# Designing a minibinder for an NAD-dependent epimerase/dehydratase

The target is an NAD-dependent epimerase/dehydratase family protein from Pseudomonadota.

Target sequence: MSTLRPPQIAILDASIAAVLHRLDLQGLAGQRLFITGGTGFFGLWLLSALRALNDEGVPVQACVLSRDPDKFLSRHPQFRAQPWLDFVTGNVRDFALPERKFDLLLHAATETSMAAHADPVNMFDDIVLGTRRVLQLARSCGVRRALLVSSGAVYGAQPPHLTHQPDDSQAACNPLLPSSAYGEGKRVMELMGAMLQRETGIEFLVARCFAFCGPGLPLDAHFAIGNFIRDALYGEQINVQGDGSPMRSYLYGADLAVWLLYMLVNGRAGESYNVGSDEGLSIKELALRVRDVLAPGKRVAVLQNAEAEPSVRNRYVPGITRARALGCAPWTSLDESLVLSARYWQDGART

Starting binder sequence: MDYKDLSDEELKKAARHNILNGIHPSLSDLLKDLSEEEIDEYVEKFLIAVKEFLEFRKKHGLDEDDTDDRLMNLAGKFMYKEYNIDYYAIVDDF

Structure prediction before any mutation:
């Protein structure tokens, strides 16, 4: 993929504009944010929201930790030479602590790739040692509040009888399985936040994130919604791996960014929030929805029968009572997110 | 890794790596009892899918510097189909 084209940037900006004022983000005015994960999917939408705030005269500064800021800026010209945005180059586990002050920390750096999951020791170390380093920054740079991006994986497998994973649940992964490395690493990160608050008074909050959609989500990675959009736009048919029975929900990237920024400033210290849409659907229903919206008449092929082997994670849909109590909602519909995603990728292809 | 310039033997070696490493850790035991000959057979079948995938990505402007990860995902989809396991039920989102 090359440098984003103006129509693609317009989709990001219009998406943000549609939801930016659903919550009052004035608490960000004058704040200095340190952000990890600011060049990934979350970062694209967070920086798009911060760009819109600065354009409206809400002065908020962001310093982004990135392994390769030049690569990110080469692809995203809307973020070049912005006086509110700068970078620290480095790895989350050992980056040089800057000699400056920050007010707020948003720690969103996490690898979810299949390659990362194939090495559970390194995945666990990236989360835990990375968090240790980032919390050293919080201490040394004067941070007063930190939002730690966790995962619904901390709950372990959602029981089939629960349609939504409750946000007050004490459910946990099985720590005797190496496959729990991601979820357990995130649980350790949450504990580290709690210990930091006790020791220093720096407030911490947890965002337990589920699944997301929109521009910036790769089309041919492990995400079903991305694969179906790819098939709808470029394939002969939409292929559903498996029998389509798993249950998911998808929150649009613009909504996600506004939720996280609002929680960072206005969330209850010490609280965990499930972050995601509570509008669940099966993978088969998702494929049919993608067909109906993006490729009417295209075949949807379900590649396996209902007698597929039992899965580890068959349902992954949050209850979002605490987020709704803050005023967060899935404002962008799934259908709208599909249309915007398709336009974004089609506009990119014209280059 | 730049897959555009790989020889057939180099591509086969990459495909083998992806077969051996593309399965979620909760299911790693699936590979335990495979002979070298069985692995070779999977690699040969998967290599056809690899070539088609790389051509599809090139044709539609999807080829980025993430090809290593995407081939791991493709290998997972391939192996889970061979074992009749639902790919989207296993793979983590965020």
């Amino acid at each position: 993929m090359s440098t984003l084209r103006p129509p693609q940037i317009a989709i990001l900006d219009a998406s943000i504009a549609a939801v930016l004022h659903r919550l009052d983000l004035q608490g960000l005015a004058g704040q200095r944010l340190f952000i990890t994960g600011g060049t990934g999917f979350f970062g694209l939408w967070l920086l798009s929201a911060l760009r819109a705030l600065n354009d409206e005269g809400v002065p908020v500064q962001a310093c982004v930790l990135s392994r390769d800021p030049d690569k990110f800026l080469s692809r995203h010209p809307q973020f070049r030479a912005q006086p509110w945005l700068d970078f620290v180059t480095g790895n989350v586990r050992d980056f040089a602590l800057p000699e400056r002050k920050f007010d707020l920390l948003l720690h969103a750096a996490t690898e979810t790739s299949m390659a990362a999951h194939a090495d559970p020791v390194n995945m666990f170390d990236d989360i835990v040692l990375g968090t240790r380093r980032v919390l050293q920054l919080a201490r040394s740079c004067g941070v007063r509040r930190a939002l730690l991006v966790s995962s619904g994986a901390v709950y372990g497998a959602q029981p089939p009888h629960l349609t939504h994973q409750p946000d007050d649940s004490q459910a946990a992964c099985n720590p005797l399985l190496p496959s729990s490395a991601y979820g357990e690493g995130k649980r350790v990160m949450e504990l580290m936040g709690a210990m930091l608050q006790r020791e220093t008074g720096i407030e911490f909050l947890v965002a337990r994130c589920f699944a997301f959609c929109g521009p910036g989500l790769p089309l041919d990675a492990h995400f079903a919604i991305g694969n179906f959009i790819r098939d709808a736009l470029y394939g002969e048919q939409i292929n559903v791996q498996g029998d389509g029975s798993p249950m998911r929900s998808y929150l649009y990237g613009a909504d996600l960014a506004v939720w996280l920024l609002y929680m960072l400033v206005n969330g209850r210290a010490g609280e965990s929030y499930n972050v995601g849409s509570d509008e669940g659907l099966s993978i088969k229903e998702l494929a049919l929805r993608v067909r109906d919206v993006l490729a009417p008449g295209k075949r949807v092929a379900v590649l396996q029968n209902a007698e597929a082997e039992p899965s580890v994670r068959n349902r992954y849909v949050p209850g979002i009572t605490r987020a709704r109590a803050l005023g967060c909602a899935p404002w962008t519909s799934l259908d709208e997110s599909l249309v915007l995603s398709a336009r974004y990728w089609q506009d990119g292809a014209r280059t | 890794m730049d897959y555009k310039d790989l020889s057939d033997e180099e591509l086969k070696k990459a495909a083998r790596h992806n077969i051996l490493n593309g399965i979620h850790p909760s299911l790693s035991d699936l590979l335990k009892d495979l002979s070298e000959e069985e692995i070779d057979e999977y690699v040969e079948k998967f290599l056809i899918a690899v070539k088609e995938f790389l051509e599809f990505r090139k044709k539609h402007g999807l080829d980025e510097d993430d090809t290593d990860d995407r081939l791991m995902n493709l290998a997972g989809k391939f192996m889970y189909k061979e074992y009749n396991i639902d790919y989207y039920a296993i793979v983590d989102d965020f």

All structures and outcomes here are computed rather than measured, so real binding may differ.

## Candidate 1

Do Met72Tyr, Asn73Asp, Gly76Asn and Val91Thr make predicted binding tighter, looser or the same?

Result: Tighter, and this becomes the working design. On binder helix 4, Tyr72 keeps methionine's contact with target Ala115 but leaves Met114. Asp73 stays on target Ala221 and trades His222 for Met114, which Asn76 also reaches where glycine had no lasting contact. Thr91, like valine, rests on target His222.

Binder His24 gains target Met114 and His117, although binder Arg70 loses its salt bridge to target Asp220. Fuller packing around Met114 may explain the gain, but no single replacement can be credited.

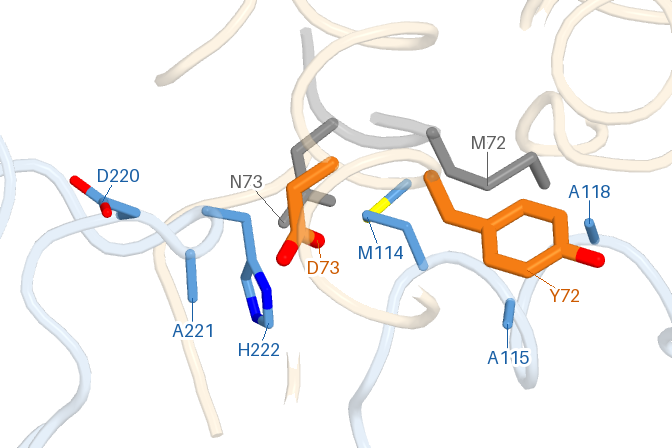
Asn73Asp and Met72Tyr near target Met114, Ala115, Ala221 and His222, with old side chains gray, new ones orange and target residues blue. In every panel, a dashed line is a polar contact in that particular model; some don't hold up in repeat predictions, and the text doesn't count them.

## Candidate 2

Is the binder expected to bind better or worse after Asn18Leu and Asp93Ile?

Result: Neither, it should be similar, so the working design stays. Binder position 18, in helix 1, has no lasting target contact either way. Loop residue Ile93 retains aspartate's packing on target Tyr316, adds a backbone hydrogen bond to it and reaches Arg248. Losses elsewhere, including binder Phe94's contact with target Phe223, may offset these additions.

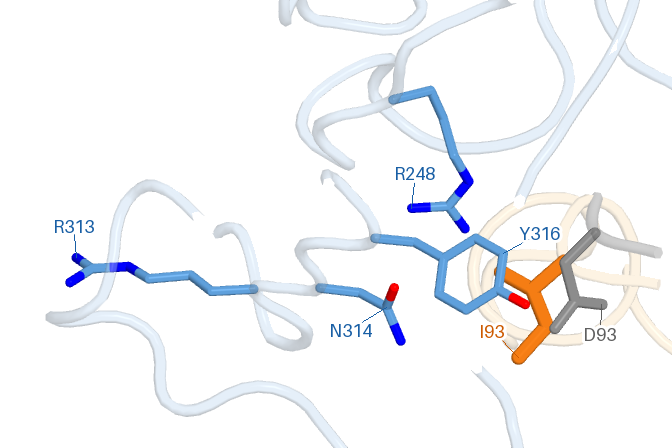
Asp93Ile beside target Arg248, Arg313, Asn314 and Tyr316.

## Candidate 3

Would ordering a version with Asp63Leu, Ala89Val, Asp93Leu and Phe94Leu give a better binder?

Result: No, the prediction is a far worse binder, and it is set aside. It cannot be placed reliably on the target, so only the old contacts offer clues. Among these binder loop residues, Asp63 has no stable contact, Ala89 grazes the target and Asp93 lies on target Tyr316. Phe94 nestles among target Phe41, Phe42, Phe212, Leu217 and Phe223. A smaller leucine may fill that aromatic pocket poorly, though the other replacements could contribute.

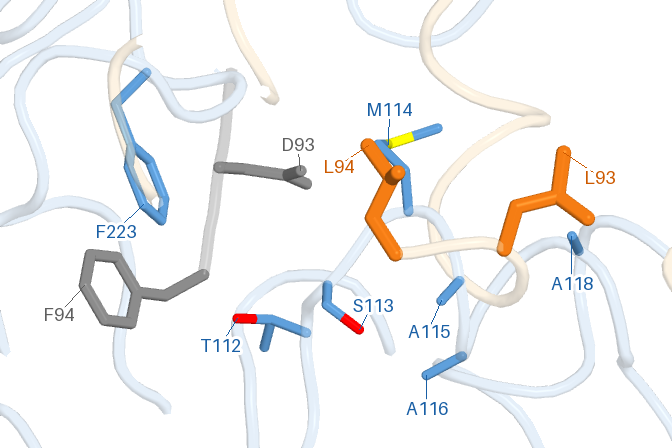
Phe94Leu and Asp93Leu, overlaid on the working design's pose, with target Thr112, Met114 and Phe223.

## Candidate 4

Are Glu64Arg and Asp86Leu an upgrade over the working design?

Result: No, they are a large predicted downgrade and are dropped. In the working design's loops, Glu64 forms a salt bridge with target Arg75, while Asp86 lies against target Gly242 and Pro246, near the negative Asp243. The candidate has no dependable bound structure. Arginine at 64 plausibly turns attraction into repulsion, and any relief from removing the charge at 86 does not rescue the pair.

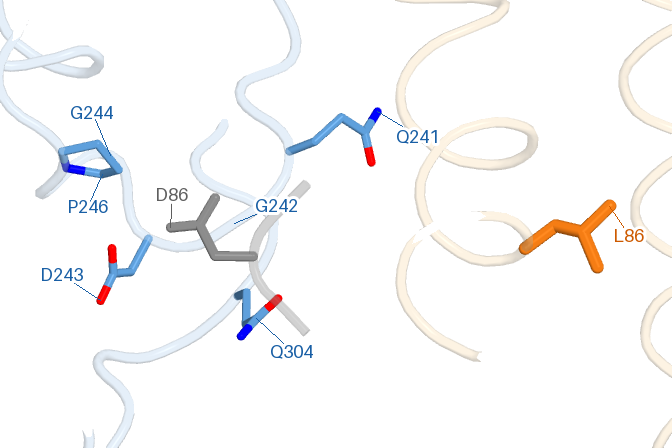
Asp86Leu, overlaid on the working design's pose, near target Gly242, Asp243 and Pro246.

## Candidate 5

After Ile23Tyr, Asp73Leu, Asn76Ala and Asp92Ala, does the binder attach better than before?

Result: No, it is predicted to attach far less well and is not kept. Beforehand, binder Ile23 skims target Ala118, binder Asp73 and Asn76 cover target Met114, and binder Asp92 meets target Phe223. The new arrangement is too uncertain to read. Removing polar side chains from helix 4 and the tail may disturb both patches, but their effects cannot be separated.

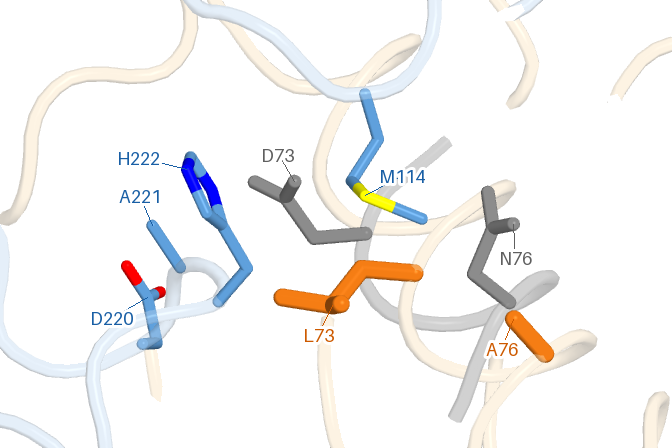
Asp73Leu and Asn76Ala with target Met114, Asp220, Ala221 and His222.

## Candidate 6

What is the verdict on Pro25Leu with Asp92His: tighter, looser or unchanged binding?

Result: Much looser in the prediction, so neither is retained. Binder Pro25 sits against target His117, Pro120, Pro178 and Ser179, and binder Asp92 against target Phe223. No trustworthy placement emerges after the change. Losing proline's ring could loosen a well-seated loop, or histidine could fit poorly in the tail.

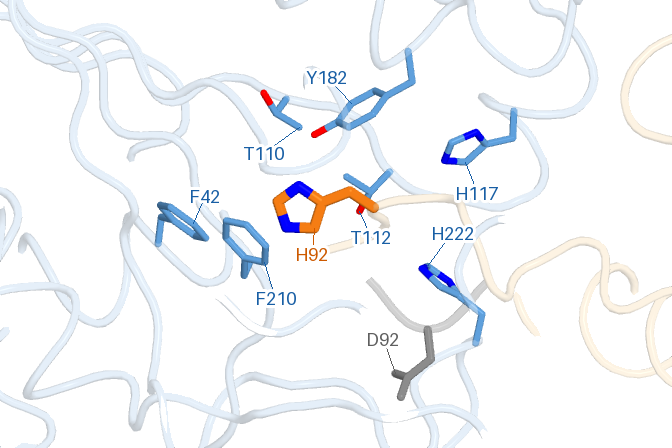
Asp92His, overlaid on the working design's pose, with target Phe42, His117, Tyr182 and His222.

## Candidate 7

Would the binder bind better or worse with Arg70Glu and Ile85Val?

Result: Far worse, as modelled, and the working design stands. On binder helix 4, Arg70 contacts target Asp220 and Ala221, whereas Glu70 keeps only Asp220. Binder Asp65 also loses its salt bridge to target Lys71. Position 85 merely brushes target Gln304 with either side chain, so the likelier cause is the negative charge placed beside Asp220.

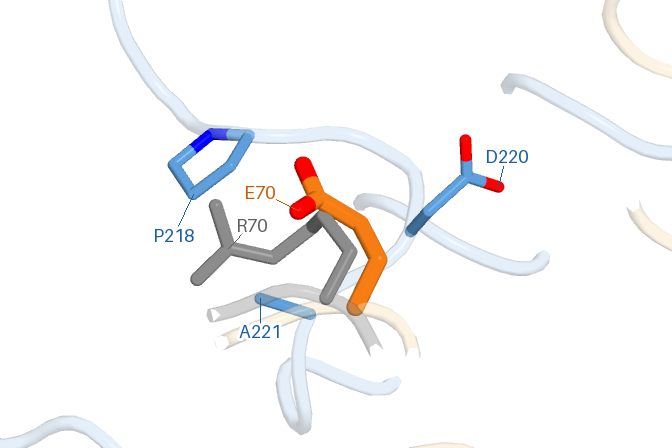
Arg70Glu beside target Pro218, Asp220 and Ala221.

## Candidate 8

Would choosing Asn76Phe, Asp86Tyr, Ala89Val and Asp92Trp yield a better binder than the current one?

Result: No, a much worse binder is expected, and it is discarded. The original binder residues lie at target Met114 (Asn76), Gly242 and Pro246 (Asp86), Phe223 (Asp92) and, lightly, Arg248 (Ala89). Every replacement adds bulk, so crowding is a reasonable guess, but there is no reliable complex to check it against.

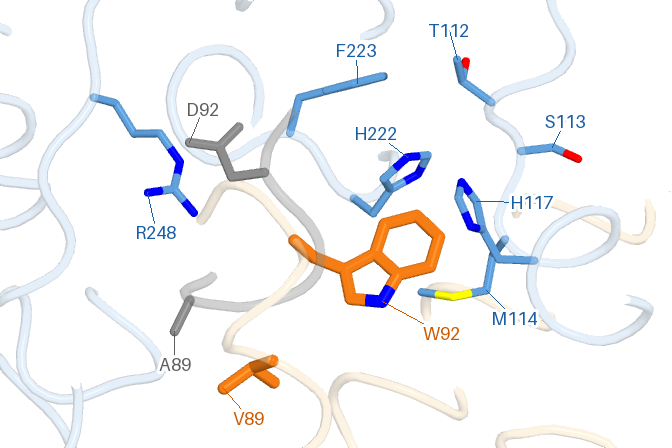
Asp92Trp and Ala89Val with target His117, His222, Phe223 and Arg248.

## Candidate 9

Is the combination of Asn21Asp, Phe53Ile, Leu62Gln and Tyr72Phe an upgrade for binding?

Result: No, it is a steep computed downgrade and goes no further. In the working design, Asn21 grazes target Ala118, Phe53 meets target Asp220, Leu62 lies against target Tyr234 and Trp345, and Tyr72 touches target Ala115. Where the candidate sits is unresolved. Polar glutamine may suit the aromatic patch less than leucine does, and losing the ring at 53 may cost helix 3 some packing.

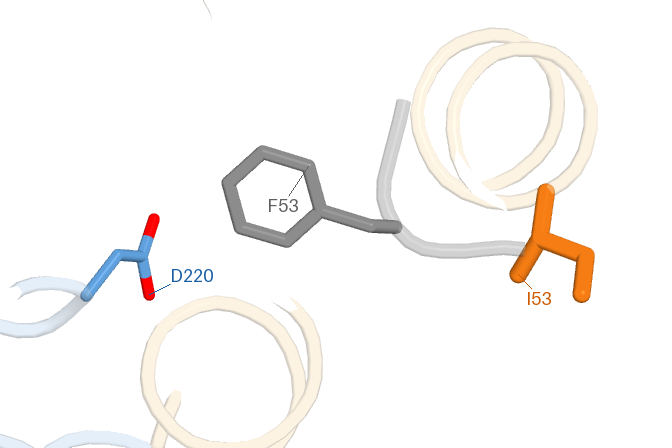
Phe53Ile, overlaid on the working design's pose, with target Asp220.

## Candidate 10

Does the binder attach better with Asp73Val and Asp93Tyr?

Result: No, it is expected to attach less well, so both are left out. Binder Val73 keeps aspartate's contacts with target Met114 and Ala221 and adds His222. Binder Tyr93 keeps target Tyr316 and adds Asn314. However, binder His24 leaves target Met114 and His117, and binder Phe53 leaves target Asp220. The local gains may come at the expense of fit elsewhere.

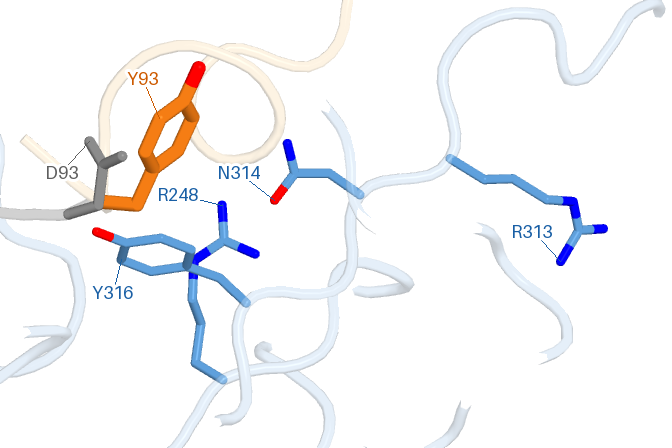
Asp93Tyr beside target Arg248, Arg313, Asn314 and Tyr316.

## Candidate 11

Is binding tighter, looser or the same after Arg70Lys, Asn84Tyr, Asp86Asn and Tyr88Phe?

Result: Far looser, by prediction, and none is adopted. Binder Tyr88 lies among target Ala224, Phe228, Gln241 and Ile283 and hydrogen-bonds to Asn227, while binder Asn84 hydrogen-bonds to target Glu307. Phenylalanine lacks the hydroxyl at 88, and tyrosine changes the reach at 84, so lost hydrogen bonds may matter. The replacements at 70, beside target Asp220, and 86, beside target Asp243, could also contribute. Without a credible bound structure, the cause remains open.

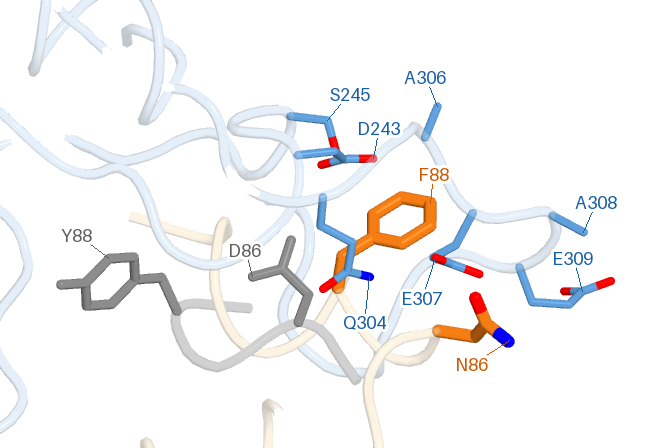
Tyr88Phe and Asp86Asn, overlaid on the working design's pose, with target Asp243, Gln304 and Glu307.

## Candidate 12

Should the binder bind better or worse after Ser26Glu and Ile85Leu?

Result: Better, according to the prediction, and both enter the working design. Binder Ser26 only skims target Ser179, but the longer Glu26 settles against it and forms a salt bridge with target Arg313. Position 85 shifts its faint contact from target Gln304 to Gln241, while binder Asn84 loses target Gln304 and binder Asp93 loses target Tyr316. The new charge pair is the likeliest benefit, although Ser26Glu is not tested alone.

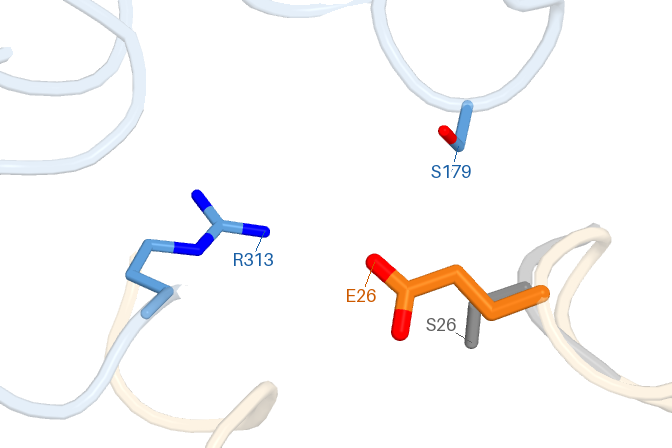
Ser26Glu beside target Ser179 and Arg313.

## Candidate 13

Would ordering Glu26His, His60Val, Asn76Leu and Lys81Tyr together give a better binder?

Result: No, a far worse one is predicted, and the working design is unchanged. Binder His26 loses glutamate's contacts with target Ser179 and Arg313, and neighbouring Pro25 leaves target Pro120 and Ser179. Val60 and Leu76 still meet target Tyr234 and Met114, respectively. Tyr81 reaches target Leu303, where lysine only brushed Gln241. The loosened grip of the loop around position 26 probably outweighs that addition.

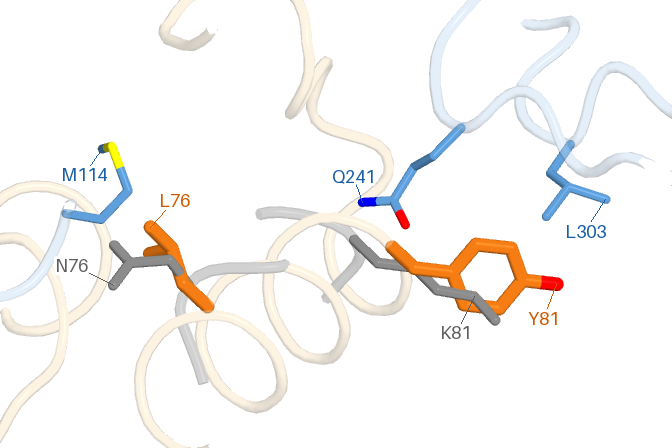
Lys81Tyr and Asn76Leu with target Met114, Gln241 and Leu303.

## The final design

Candidate 12 is the best overall and is predicted to bind better than the start. It carries Ser26Glu, Met72Tyr, Asn73Asp, Gly76Asn, Ile85Leu and Val91Thr.

Final binder sequence: MDYKDLSDEELKKAARHNILNGIHPELSDLLKDLSEEEIDEYVEKFLIAVKEFLEFRKKHGLDEDDTDDRLYDLANKFMYKEYNLDYYAITDDF

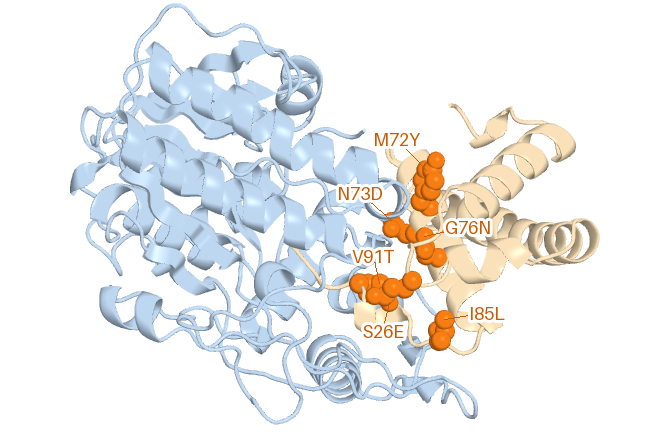
The whole final complex, with the target pale blue, the binder pale orange and side chains that differ from the start as orange spheres.

## What this target wants

The predictions favor aromatic anchors in the binder's tail: Phe94 among target Phe42, Phe212 and Phe223, and Tyr88 against target Phe228 with a hydrogen bond to Asn227. Nearby, binder Asp92 pairs with target Arg248.

On helix 4, they favor aromatic Tyr72 with polar Asp73 and Asn76 around target Met114. Binder Phe53 and the positive Arg57 and Arg70 face target Asp220, while binder Phe56, His60 and Leu62 cover target Tyr234. In the binder's earlier loop, His24 and Pro25 rest on target His117, and acidic Glu26 meets target Arg313.

The predictions argue against reversing the charge at binder positions 64 or 70, shrinking Phe94, removing Tyr88's hydroxyl, or replacing Pro25, Glu26 or Asp92. Each warning is an inference from combined replacements. Extra packing at position 93 brings no predicted gain in candidates that lose contacts elsewhere, so judge each new contact by its effect on the whole interface.